The target is a HEPN domain-containing protein from Hyphomicrobiales, possibly a single domain of it: MRPHLEKARQSLRSAGLLLQAADFDGAVNRAYYACYDAARAVLETIAHLDTREVKTHAGLIRLFNLKIVKPGLMPLAIGRLIGREEQLRLFADYGDGVQERAEAELAVVQATDFVTACADLIERDGGGMSP

The starting design is a 94-residue minibinder: MDEELYEFLLDLLKEFFPGYGRRRAELVARLAVEKVEAHPGEFTNQAVFEIANDALFEADLALDDPNDPDNTDGEQQREFLRRFKRELRRRARR

Computed backbone of the complex, before any changes:
Amino acid sequence: MRPHLEKARQSLRSAGLLLQAADFDGAVNRAYYACYDAARAVLETIAHLDTREVKTHAGLIRLFNLKIVKPGLMPLAIGRLIGREEQLRLFADYGDGVQERAEAELAVVQATDFVTACADLIERDGGGMSP
Amino acid sequence: MDEELYEFLLDLLKEFFPGYGRRRAELVARLAVEKVEAHPGEFTNQAVFEIANDALFEADLALDDPNDPDNTDGEQQREFLRRFKRELRRRARR
């Protein structure tokens, strides 16, 4: 739970450094893994799932959609971001497209929004604001 | 609906998302075709990713099928997206 969020924040910091170095493919890669680790934290904390059993990134994203987004725990506009980040990462990792600065910057902003929403959800759940 | 694109997408989903059942594959293909038909302008990488992601995301929200394991790895997903993009760009040149 907390270790996955710490990794997510570390990845966001790395993405920022990679943007500064004009490594846009690397920035997109780190932005995705920040989202991935944040989603793992949410699934483990909120849905009590062992994410080590998930074999693929697509599988993790599907579980996130089903367990977190579909029940309304996260706004749709934010919940859909991890899938977009994964698709960008896939192209960045396999060299099919050179990411432009604007695309990489947007990916990092959206990853930051996603990670922030995940952290807020975990914090809210642990804070016990229920009736 | 563009039936040719729909059948292309169904075949592509069967190849690269083998864990999908018929109902999910059909829904994803229908959603993707609808979004392609509504899309103005060029099929950039970003447009193709958004169309594919939105179709997959909306199908997840629409169907109650939580226990089907996903057997699609990153390379299969990437190849799906490459083939989808190539077909959309080919059709746009007509």

The site is mostly helical. It combines basic target residues (R62, K70, R80, R84) with two nonpolar patches, one at V69 and L76, the other at L88, L90, F91 and Y94. The binder meets it mainly with helices 3 and 4 and the loop between them. All structures and shifts in binding described here come from computation, not experiment.

Problem: What does G74D, in binder helix 4, do to binding?

Solution: It strengthens predicted binding. Glycine only grazes target L90 and Y94, whereas aspartate rests against L90 and forms a salt bridge with target R89. That pairing seems to outweigh the like charge of nearby target E86. This variant becomes the current lead.

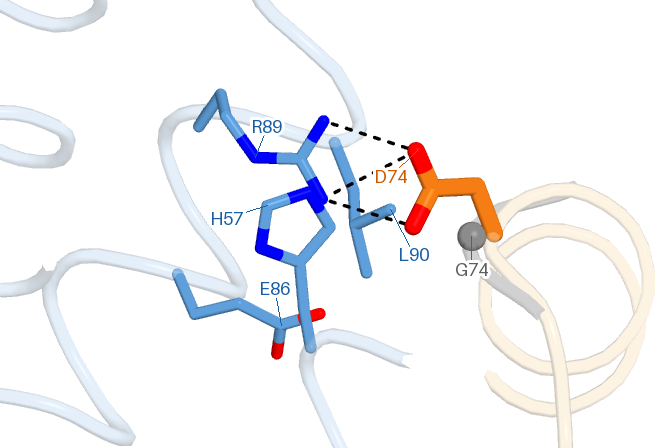
G74D is shown with target H57, E86, R89 and L90, with the old side chain gray, the new one orange and target residues blue. These views use one predicted model apiece and draw its polar contacts as dashes; the text counts only contacts that most of the models share.

Problem: Does F49A, in helix 3, weaken or strengthen the binder's grip?

Solution: It strengthens the modelled grip. Phenylalanine lies against target Q87, L88 and F91, and alanine keeps the first two. Binder V48 now reaches F91, while binder Q46 meets target E103, suggesting that the smaller side chain lets the helix settle better. The edit is kept.

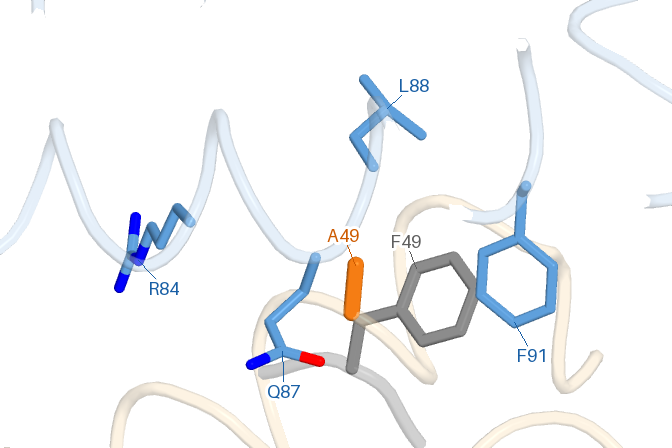
F49A is shown with target R84, Q87, L88 and F91.

Problem: Predict the direction in which E58W, in helix 3, shifts affinity.

Solution: Downward; affinity likely drops. Glutamate's salt bridge with target R80 gives way to tryptophan's contact with target L76. The added nonpolar surface apparently cannot repay the lost charge pair, even though binder E50 picks up R80. The current lead keeps E58.

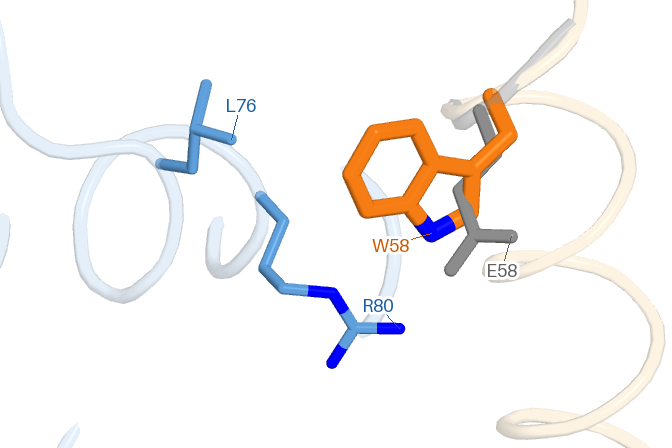
E58W is shown with target L76 and R80.

Problem: Does R78K, in helix 4, improve complementarity at the interface?

Solution: No, predicted binding is about the same. Both long, positive side chains lean on target Y94, so arginine's particular head group seems unnecessary. The edit is not carried forward.

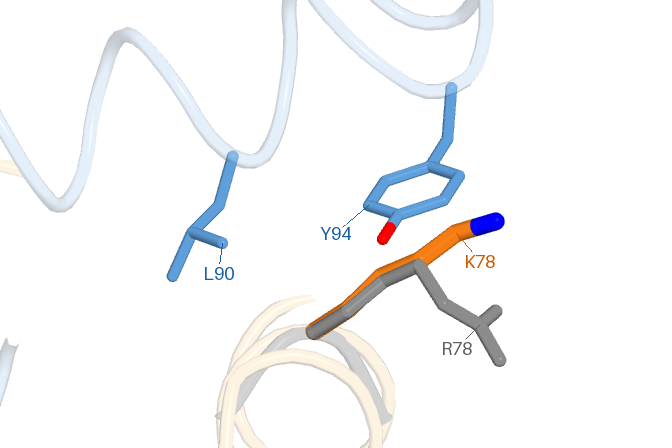
R78K is shown with target L90 and Y94.

Problem: How would binding shift if the binder took on T72L in the loop and R89K in helix 4?

Solution: It would likely weaken. Threonine skims target T56 and A58, leucine skims only T56, and binder position 89 has no lasting contact either way. Elsewhere, losses include binder Q77's hydrogen bond to target Q87. The local contacts do not explain the drop, and both edits are discarded.

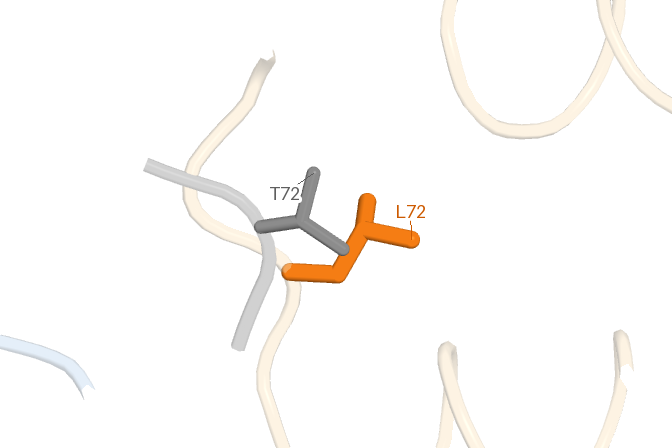
T72L is shown, with no target residue near enough to draw.

Problem: E50L in helix 3 with L81F in helix 4: good idea or bad idea for binding?

Solution: Predicted binding drops. Position 50 touches target R84 as before, but no longer offers it an opposite charge. At position 81, phenylalanine keeps target Q87 and F91 but loses L90. Binder N53 also loses its hydrogen bond to the backbone of target R80. Either edit could be responsible, and neither is kept.

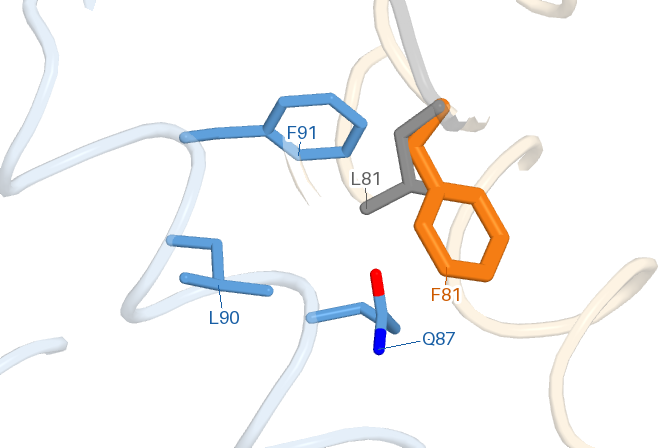
L81F is shown with target Q87, L90 and F91.

Problem: What do D65W in the loop and L81S in helix 4 do to binding?

Solution: They weaken computed binding. D65 has no stable contact in this comparison, and tryptophan merely brushes target R62. Serine hydrogen-bonds to target Q87 and still touches F91, but gives up leucine's contact with L90. Reduced nonpolar packing is a plausible cause, though the edits are not separated. The current lead stands.

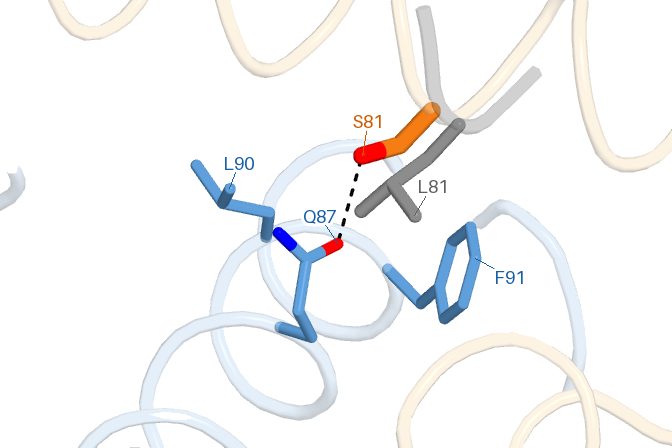
L81S is shown with target Q87, L90 and F91.

Problem: Do N53A and L56K, both in helix 3, weaken or strengthen the grip?

Solution: They are predicted to strengthen it. Alanine gives up asparagine's hydrogen bond to the backbone of target R80, stays against G83 and R84, and adds Q87. Position 56 only grazes target Q87 before and after. New hydrogen bonds link binder L61, D70 and Q77 to target K70, G59 and E86, respectively. A small residue may sit more snugly against the target helix, but credit belongs to the pair, and both edits join the current lead.

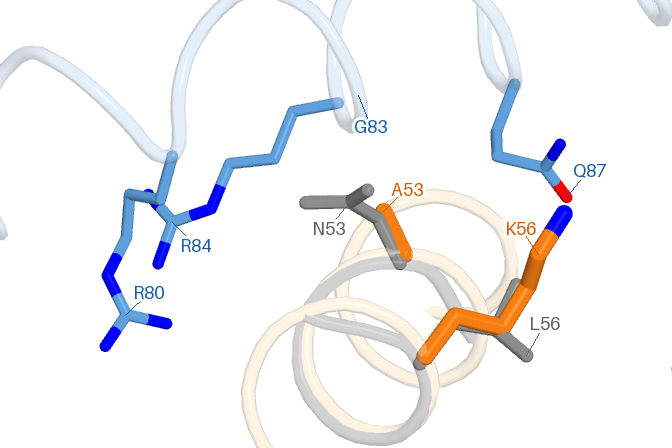
N53A and L56K are shown with target R80, G83, R84 and Q87.

Problem: Predict the direction in which the loop edits D64W and N71I shift affinity.

Solution: Neither direction; affinity is likely unchanged. Position 64 exchanges a salt bridge with target K70 for packing against the same lysine, perhaps an even trade. Position 71 remains at the fringe of target T56. Neither edit is adopted.

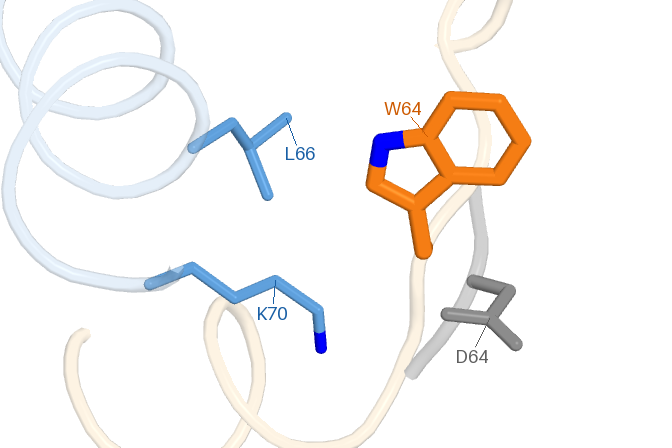
D64W is shown with target L66 and K70.

Problem: Does D68E, in the loop, improve the fit to the target?

Solution: No, modelled binding holds steady. Both residues hydrogen-bond to target R62 through their own backbone, which probably makes the extra side-chain length unimportant. D68 stays.

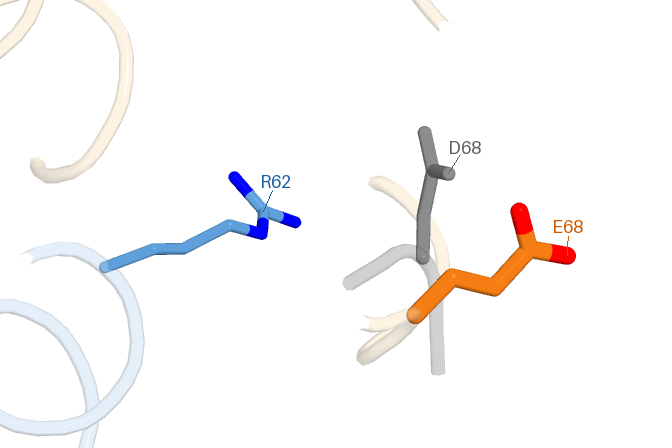
D68E is shown with target R62.

Problem: How would binding shift with N45D, in helix 3?

Solution: It would probably not shift. Contact with target F91 persists, while a hydrogen bond to the backbone of target G97 is replaced by one to Q99. One polar link appears to stand in for the other, and the current lead retains N45.

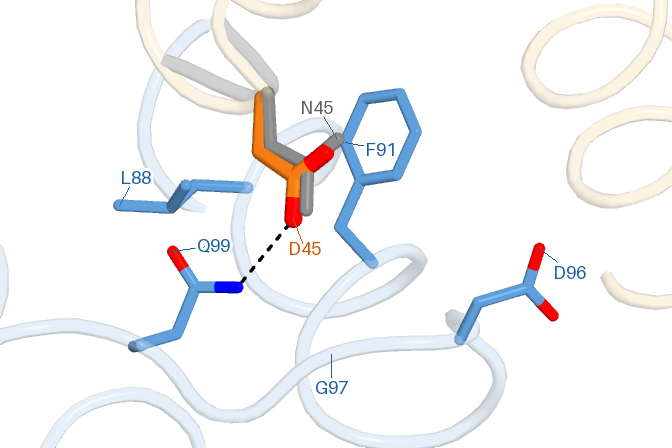
N45D is shown with target L88, F91, D96, G97 and Q99.

Problem: T72I in the loop: good idea or bad idea?

Solution: Neither, really; predicted binding holds steady. Both side chains make only glancing contact with target T56 and A58, and backbone hydrogen bonds from binder L61 and D70 are lost without evident cost. A nonpolar residue here is therefore not enough to explain the earlier round with T72L and R89K. T72 stays.

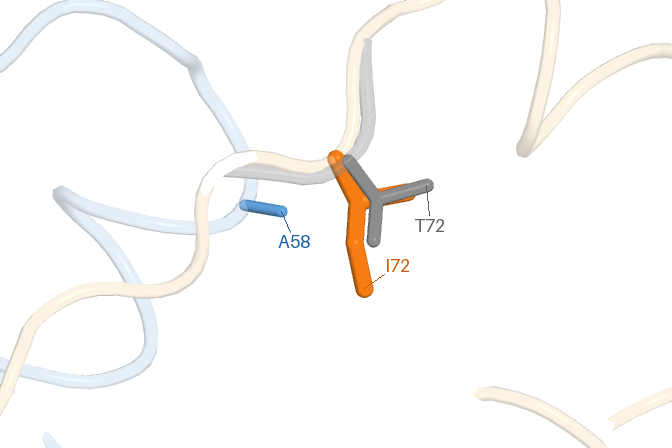
T72I is shown with target A58.

Problem: What do A49H and E50Y, in helix 3, do to binding?

Solution: They weaken predicted binding. Histidine keeps alanine's contacts with target Q87 and F91 but loses L88. Tyrosine retains target R84, adds L88 and hydrogen-bonds to Q110. Meanwhile, binder V48 and A53 lose target F91 and G83, respectively. Added bulk may unseat the helix, consistent with F49A, though neither edit is tested alone. Both are discarded.

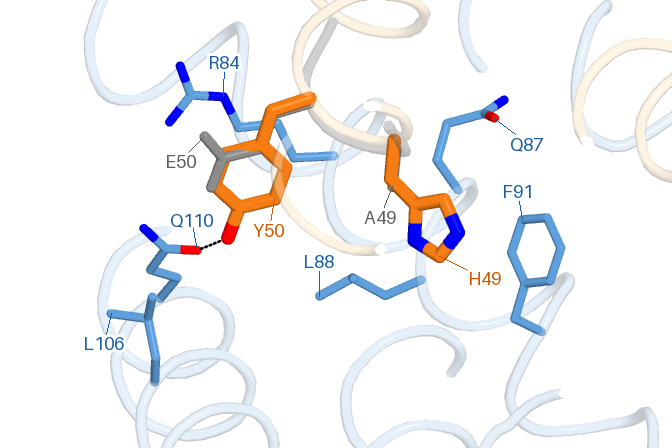
A49H and E50Y are shown with target R84, Q87, L88, F91, L106 and Q110.

Problem: Does K14M, in helix 1, loosen or tighten the grip?

Solution: Neither; the computed grip is essentially unchanged. Lysine and methionine both lack any sustained contact with the target, which probably explains the indifference. The current lead is unaltered.

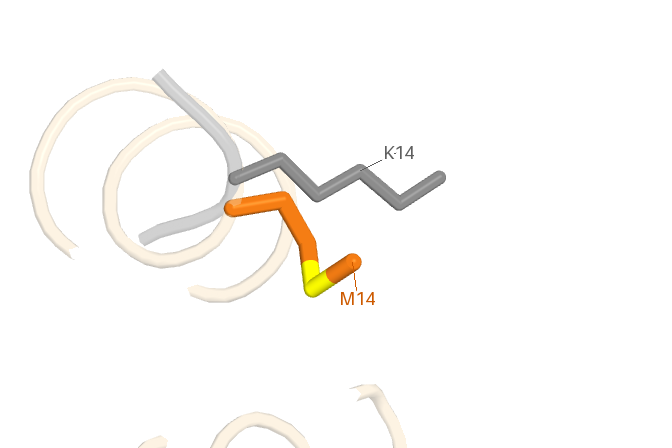
K14M is shown, with no target residue near enough to draw.

Problem: Predict which way N45L, in helix 3, moves affinity.

Solution: Neither way; affinity likely stays level. Leucine keeps target F91 and rests against G97 instead of hydrogen-bonding to its backbone. Together with N45D, this suggests a tolerant position. The edit is not kept.

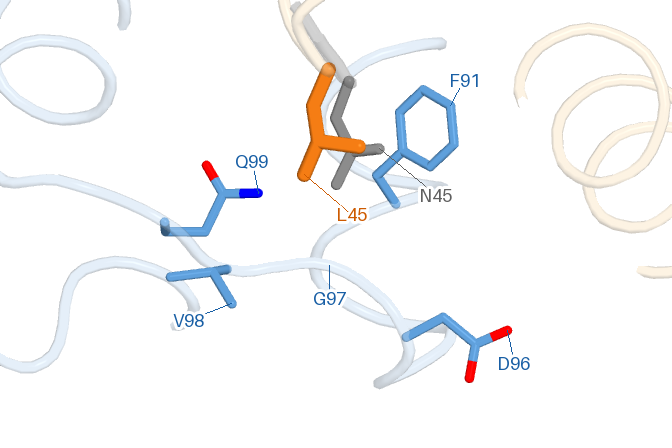
N45L is shown with target F91, D96, G97, V98 and Q99.

Problem: Does F57Q, in helix 3, improve complementarity?

Solution: No, expected binding is about the same. Phenylalanine spreads across target N65, V69, L76, G79 and R80. Glutamine loses V69 and L76 but still touches N65 and R80, and it hydrogen-bonds to N65 and the backbone of G79. These polar links may offset the lost packing. F57 stays.

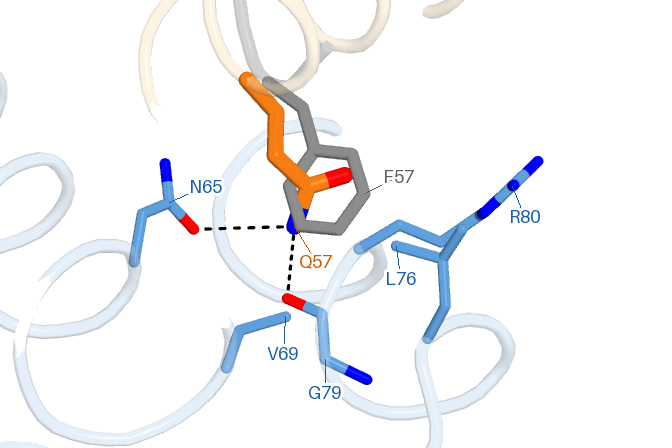
F57Q is shown with target N65, V69, L76, G79 and R80.

The best design overall carries G74D, F49A, N53A and L56K. It is predicted to be far better than the start, with a confidently modelled interface: MDEELYEFLLDLLKEFFPGYGRRRAELVARLAVEKVEAHPGEFTNQAVAEIAADAKFEADLALDDPNDPDNTDDEQQREFLRRFKRELRRRARR

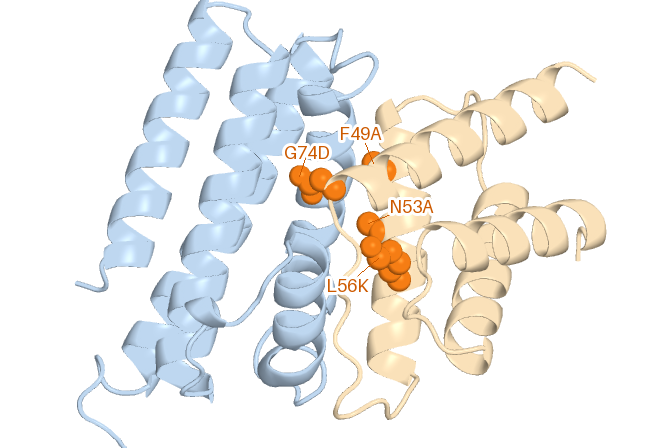
The whole final complex is shown with the target pale blue, the binder pale orange and the side chains that differ from the start as orange spheres.

The predictions favor a binder whose helix 3 presents small side chains to the target stretch from G83 to F91. The evidence is direct for alanine at binder position 49, while alanine at 53 shares its gain with L56K. Acidic residues suit the target's arginines: binder D74 pairs with target R89, binder E58 with target R80, and binder D54, which is never edited, with target R80 and R84.

Binder L81 covers target L90 and F91, and leucine looks the safest choice, although its larger and smaller replacements both come with other edits. Binder F57 and L61 cover the region around target V69, with glutamine also accepted at 57. Arginine or lysine serves at binder position 78, and the loop holds target G59, R62 and K70 largely through backbone hydrogen bonds.

The predictions argue against bulk at binder position 49, against trading E58 for tryptophan and, less certainly, against replacing E50 with a large uncharged residue. They show little to gain from the substitutions tried at binder positions 14, 45, 64, 68, 71 and 72.